The target is an antibiotic biosynthesis monooxygenase-like protein from Sphingomonadales.

Target sequence: MSYTVFATIPVKKEHMDAACNAVAAIVPATRGEEGCIAFEPRRAADGSSTIMIFEEWADRDAFDFHHAQDYTKDVFAKYENWLQSAPELVEVKALEG

Starting minibinder sequence: REVPEELRRHPLFQELLRELGREPADVEISYMSVGFVSFELAGRTYVWKRDEEGKAHLFPGAL

Predicted complex (target, then binder):
Amino acid sequence: MSYTVFATIPVKKEHMDAACNAVAAIVPATRGEEGCIAFEPRRAADGSSTIMIFEEWADRDAFDFHHAQDYTKDVFAKYENWLQSAPELVEVKALEG
Amino acid sequence: REVPEELRRHPLFQELLRELGREPADVEISYMSVGFVSFELAGRTYVWKRDEEGKAHLFPGAL
Repeated sequence: MSYTVFATIPVKKEHMDAACNAVAAIVPATRGEEGCIAFEPRRAADGSSTIMIFEEWADRDAFDFHHAQDYTKDVFAKYENWLQSAPELVEVKALEG
Repeated sequence: REVPEELRRHPLFQELLRELGREPADVEISYMSVGFVSFELAGRTYVWKRDEEGKAHLFPGAL
């Protein structure tokens, strides 16, 4: 079964541009992962310093594989200095119309 | 390499080990510094971080 999440990453304002650049830099490699169905980072349009990512993975193992990659871990190391507060992951399901 | 002593003793970490049925030796450290550890345990990624007020937080990796 697919595993679909919204990730929310609150970033300190002075680090927001660097954080956006770092997340954007991993998009090609992330989307190239066999189990990645969608990886769509966005920044909040209201000027808040929050990165929001829509992610869809083939299964939970694919999600865990992504988080184990060196390029993903390199971004995690930057969380030490960038984060305003703890990130959130919310598992989601499609709405049926 | 080795789980830093600050993390090893921390109640949030000990509870995580208990919940997963794991031991400190099962942890794989990805990155660490004073008051900050990114690690894998039971195939999942976690971050332990001490804030500026000295309070520690443990949360799953989110990226």

All structures and binding outcomes here are computed predictions, not measurements.

## Candidate 1: K49E

Gain, loss or no change from the binder's K49E?

Prediction: Loss. K49, on the binder's third strand, rests against target E80. With glutamate there, the model finds no reliable pose, plausibly because the acidic side chains repel. The starting design remains the incumbent, the best so far and the base for the next change.

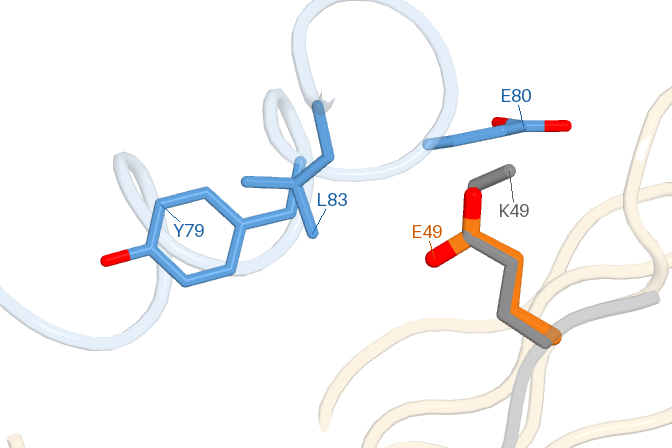
K49E overlaid on the incumbent's pose, with the old side chain gray, the new one orange, and target Y79, E80 and L83 blue. Only one of the repeated predictions is pictured each time, with dashes for its possible hydrogen bonds; the description keeps to bonds found in a majority of the models.

## Candidate 2: G43N

Does G43N give the target a stronger partner than the incumbent?

Prediction: No, an equivalent one. Glycine and asparagine alike only graze target D64 from this binder loop, so glycine stays.

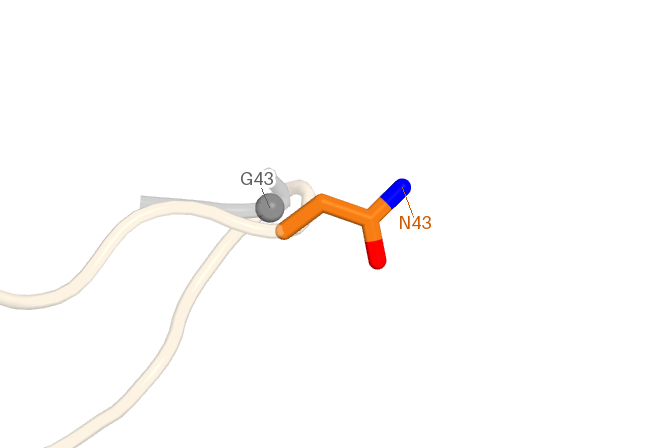
G43N, with no target residue near enough to draw.

## Candidate 3: R44Q

Would R44Q hurt the binder's grip on the target?

Prediction: Yes, it would weaken binding. Binder R44, on strand three, lies against the similarly charged target R60. Glutamine removes that repulsion, yet the pose becomes uncertain, a result the contacts do not explain.

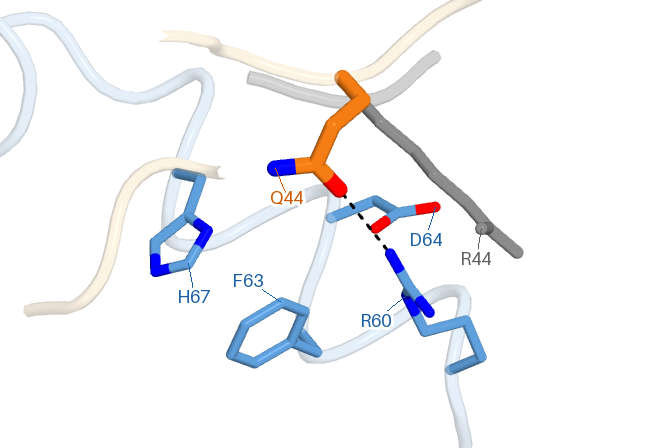
R44Q beside target R60, F63, D64 and H67.

## Candidate 4: E40D

Gain, loss or no change from E40D?

Prediction: No change. Binder E40, on strand two, forms a salt bridge with target K73. The shorter aspartate does too, suggesting that either length serves. E40 stays.

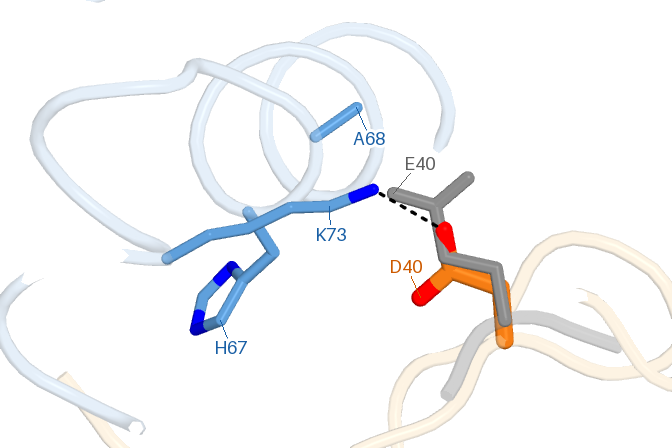
E40D with target H67, A68 and K73.

## Candidate 5: S33R

Does S33R make a stronger partner than the incumbent?

Prediction: No, a weaker one. Binder S33, on strand one, hydrogen-bonds to target E80. Arginine could in principle pair with that acid, but it yields no dependable pose, perhaps because it is too long.

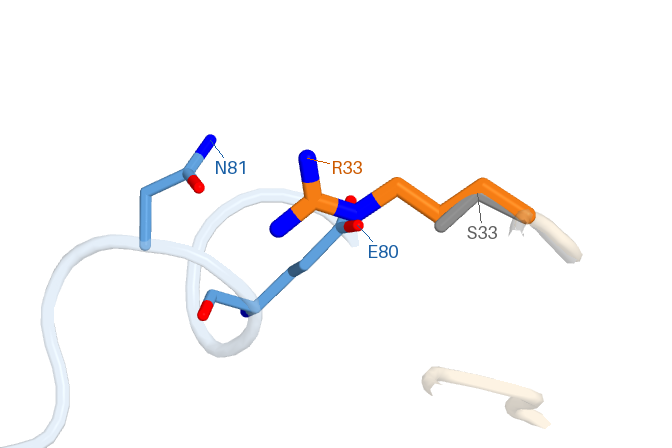
S33R overlaid on the incumbent's pose, near target E80 and N81.

## Candidate 6: F59H

Would F59H loosen the binder's hold?

Prediction: Yes, it would. Binder F59, on strand four, nestles against target loop residues L83, A86 and P87. Histidine leaves the placement uncertain, probably because its polar ring suits this nonpolar patch poorly.

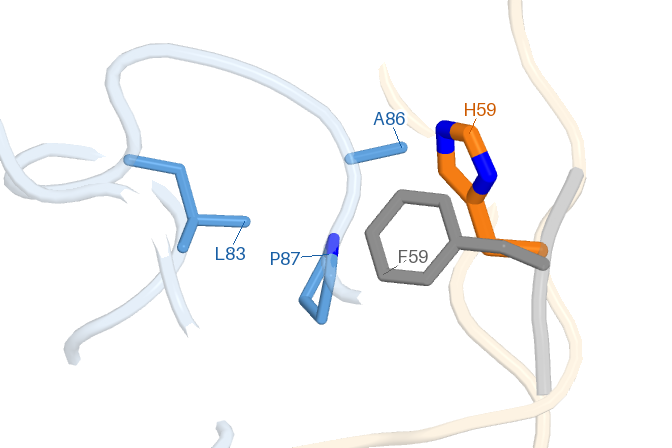
F59H overlaid on the incumbent's pose, near target L83, A86 and P87.

## Candidate 7: F36V

Gain, loss or no change from F36V?

Prediction: Loss. Binder F36, on strand two, presses against Y79 and E80 in a target helix. Valine gives no trustworthy pose, suggesting that a small hydrophobic group cannot replace the ring.

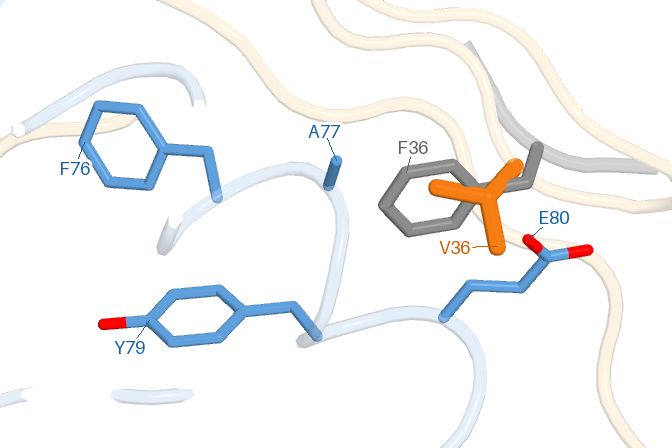
F36V overlaid on the incumbent's pose, near target F76, A77, Y79 and E80.

## Candidate 8: K49R

Does the target get a stronger partner with K49R?

Prediction: No, an equivalent one. Arginine trades lysine's contact with target E80 for packing against target L83 and a hydrogen bond to its backbone, while binder Y31 gains packing against E80. Arginine also sits near the target's positive K12, which may cancel any benefit. K49 stays.

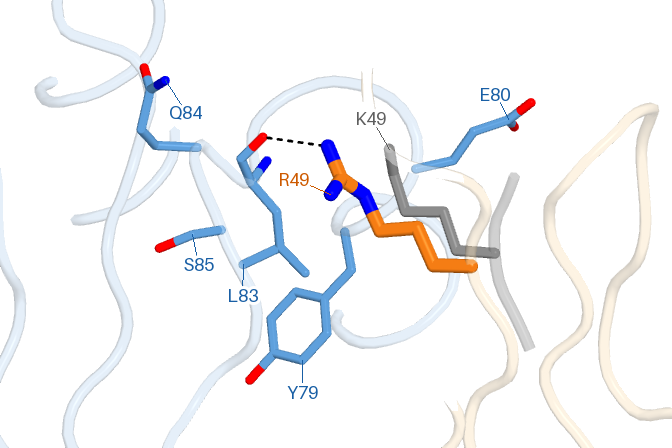
K49R with target Y79, E80, L83, Q84 and S85.

## Candidate 9: V47I

Would V47I hurt the binder's grip?

Prediction: No, it would improve it greatly. Binder V47, on strand three, makes no consistent target contact. Isoleucine, one carbon larger, reaches target F76 and Y79, probably filling a hydrophobic gap beside their rings. This candidate becomes the incumbent.

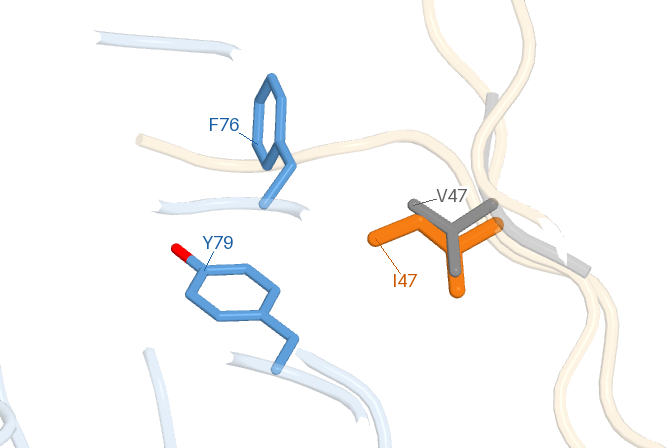
V47I beside target F76 and Y79.

## Candidate 10: I47F

Gain, loss or no change from I47F?

Prediction: Loss. Phenylalanine still meets target F76 and Y79, and binder P60 gains contact with target L89, but binder Y31 loses its packing against target A77. The bulkier ring may shift the binder's seating. I47 stays.

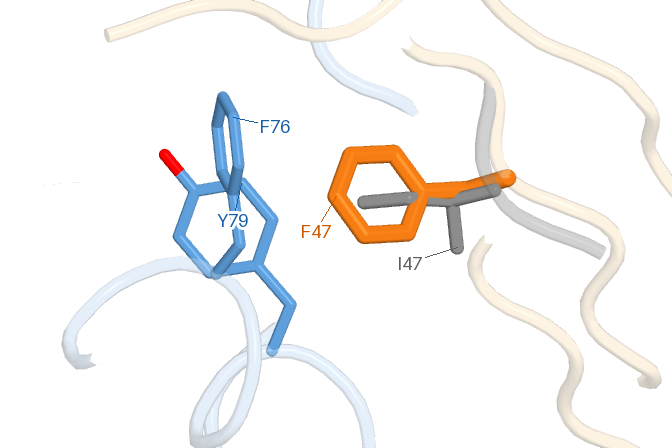
I47F beside target F76 and Y79.

## Candidate 11: S30D

Does S30D give the target a stronger partner than the incumbent?

Prediction: Yes, a stronger one. Binder S30, on strand one, only brushes target K73, whereas aspartate packs against it and forms a salt bridge. This apparently outweighs losing the incumbent's bridge between binder R44 and target D64. S30D is carried forward with V47I.

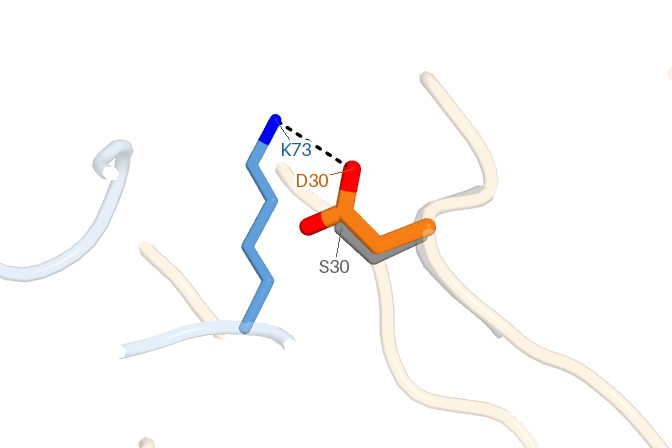
S30D beside target K73.

## Candidate 12: R44Y

Would R44Y weaken the binder's hold?

Prediction: Yes, it would. Tyrosine keeps the contact with target R60 without the like charge, but binder A62 loses its packing against target P87. As with glutamine, removing the charge seems insufficient.

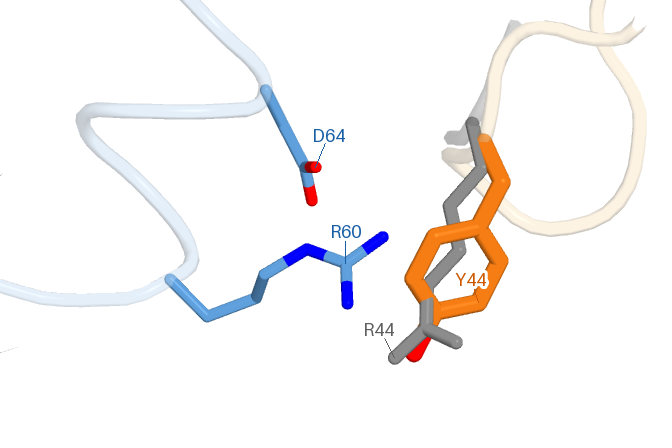
R44Y with target R60 and D64.

## Candidate 13: Y31R

Gain, loss or no change from Y31R?

Prediction: A large loss. Binder Y31, on strand one, lies against target A77 and hydrogen-bonds to target E80. Arginine still touches A77 and forms a salt bridge with E80, and binder R44 regains its bridge to target D64. These favorable-looking contacts leave the loss unexplained, though the ring's shape may matter.

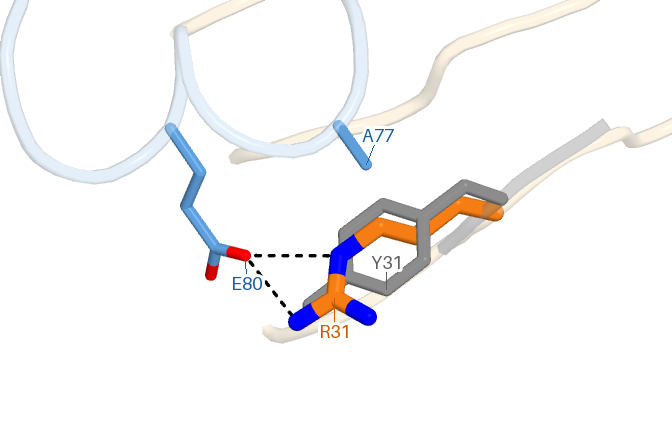
Y31R with target A77 and E80.

## Candidate 14: Y31N

Does Y31N make a stronger partner than the incumbent?

Prediction: No, a weaker one. Asparagine still touches target A77 but loses the hydrogen bond to target E80. Together with the arginine result, this suggests that the site favors tyrosine's combination of ring and hydroxyl.

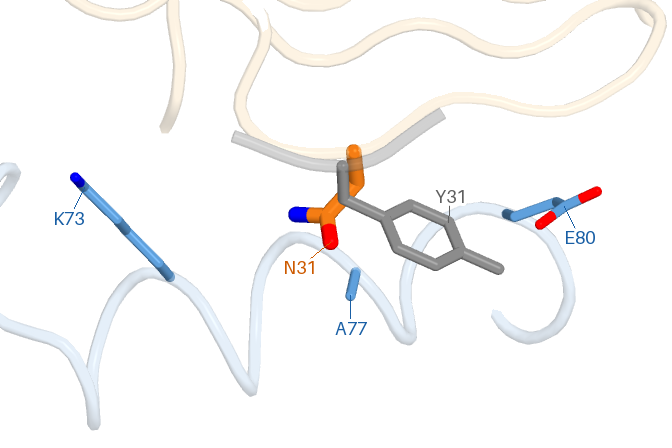
Y31N with target K73, A77 and E80.

## Candidate 15: A62D

Would A62D hurt the binder's grip?

Prediction: Yes, severely. A62, in the binder's terminal loop, tucks against target P87 and L89 and makes a backbone hydrogen bond to target Y79. Aspartate leaves no reliable pose, probably because burying a charge among nonpolar groups is costly.

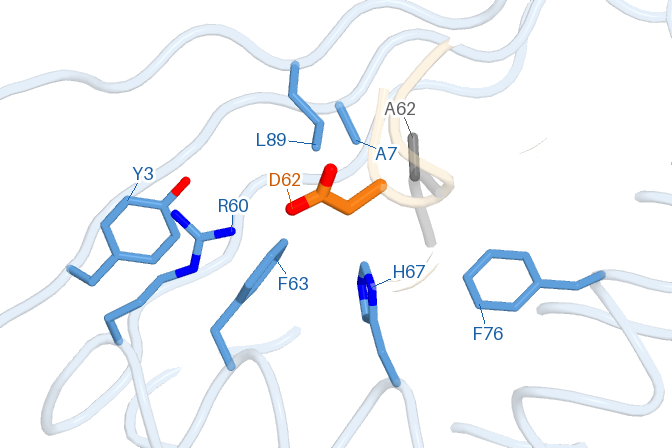
A62D overlaid on the incumbent's pose, with target residues including A7, F63, F76 and L89.

## Candidate 16: R44A

Gain, loss or no change from R44A?

Prediction: Gain. Alanine only skims target R60 and D64, the like-charge pairing disappears, and binder T45 gains contact with target H67. Since glutamine and tyrosine also remove the charge yet fare worse, small size may be what helps. R44A joins the incumbent.

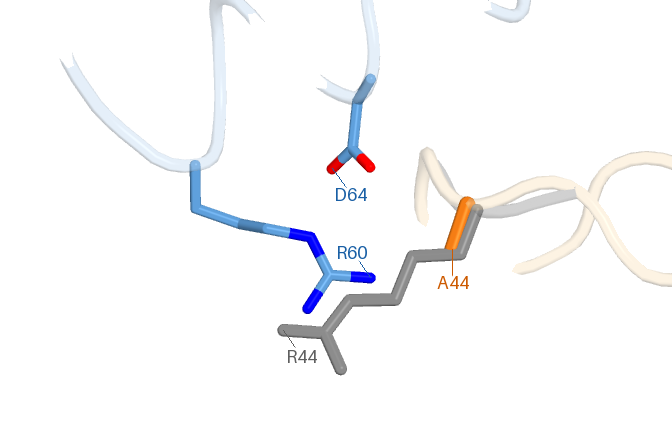
R44A with target R60 and D64.

## Candidate 17: G61W

Does the target get a stronger partner with G61W?

Prediction: No, a far weaker one. Binder loop residue G61 lightly touches target F63, H67, F76 and L89. With tryptophan, the binder cannot be placed with confidence. The space may be too tight, or the loop may need glycine's flexibility.

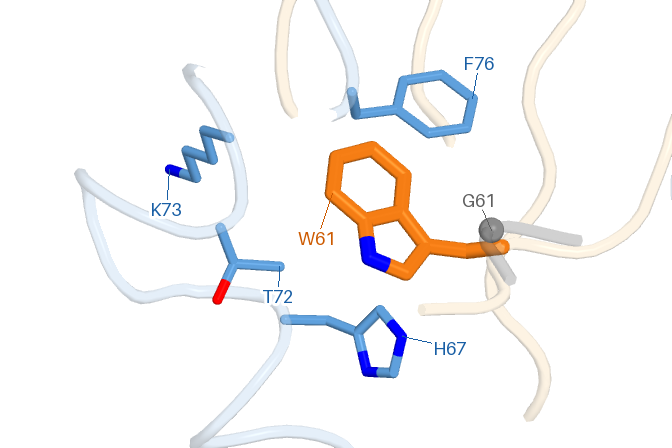
G61W with target H67, T72, K73 and F76.

## Candidate 18: K49T

Would K49T loosen the binder's hold?

Prediction: Yes, greatly. The incumbent's K49 lies along target E80 and L83, and threonine yields no dependable pose. With arginine tolerated and glutamate disfavored, the position seems to need a long, positive side chain.

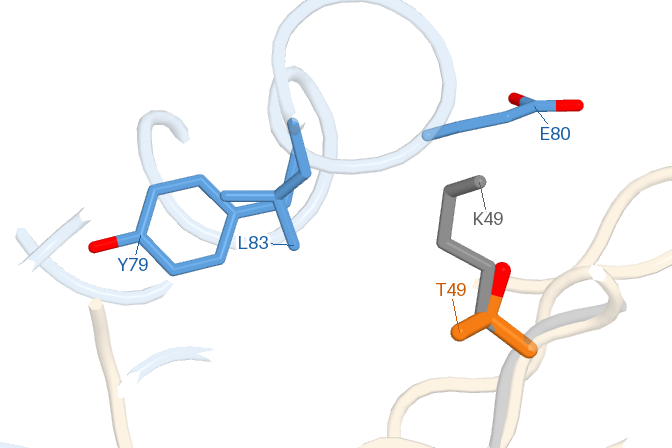
K49T overlaid on the incumbent's pose, near target Y79, E80 and L83.

## Candidate 19: F36H

Gain, loss or no change from F36H?

Prediction: A large loss. Where phenylalanine covers target Y79 and E80, histidine leaves the pose uncertain. Considered alongside valine, this suggests that both size and nonpolar character matter.

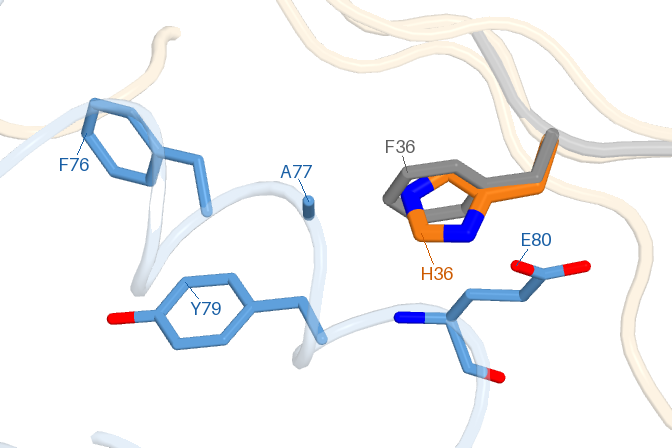
F36H overlaid on the incumbent's pose, near target F76, A77, Y79 and E80.

## What the predictions favor

The best design combines S30D, R44A and V47I, and is predicted to bind far better than the start.

Final sequence: REVPEELRRHPLFQELLRELGREPADVEIDYMSVGFVSFELAGATYIWKRDEEGKAHLFPGAL

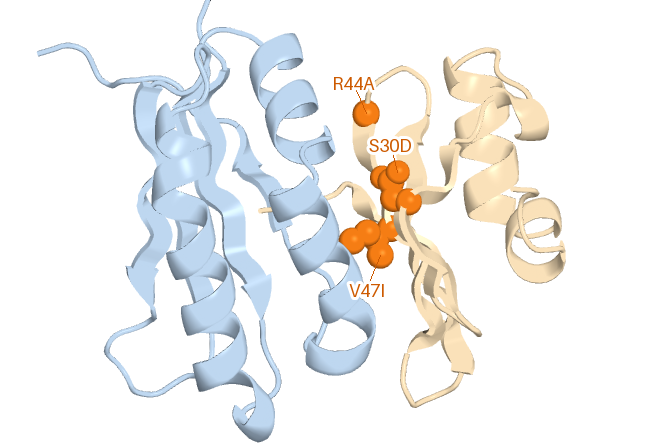
The final complex, with the target pale blue, the binder pale orange, and the side chains from S30D, R44A and V47I as orange spheres.

The predictions favor closely fitted hydrophobic groups: binder I47 against target F76 and Y79, binder F36 against target Y79 and E80, and binder F59 against target L83, A86 and P87. The binder's tail favors small residues at G61 and A62. Its L63, never varied here, contacts target V23, I26, T72, V75 and F76.

Around this core, the modelled interface pairs target K73 with the acidic binder residues D30 and E40, and target K12 with the untested binder E52. Target E80 takes hydrogen bonds from binder Y31 and S33, with a long, positive side chain favored at binder position 49. Opposite target R60, alanine fares best of the residues tried at binder position 44.

In the binder, the predictions argue against polar rings at 36 and 59, valine at 36, valine or phenylalanine at 47, bulk at 33 and 61, and acids at 49 and 62. They also disfavor shortening K49 to threonine, or giving up Y31 even for a salt bridge.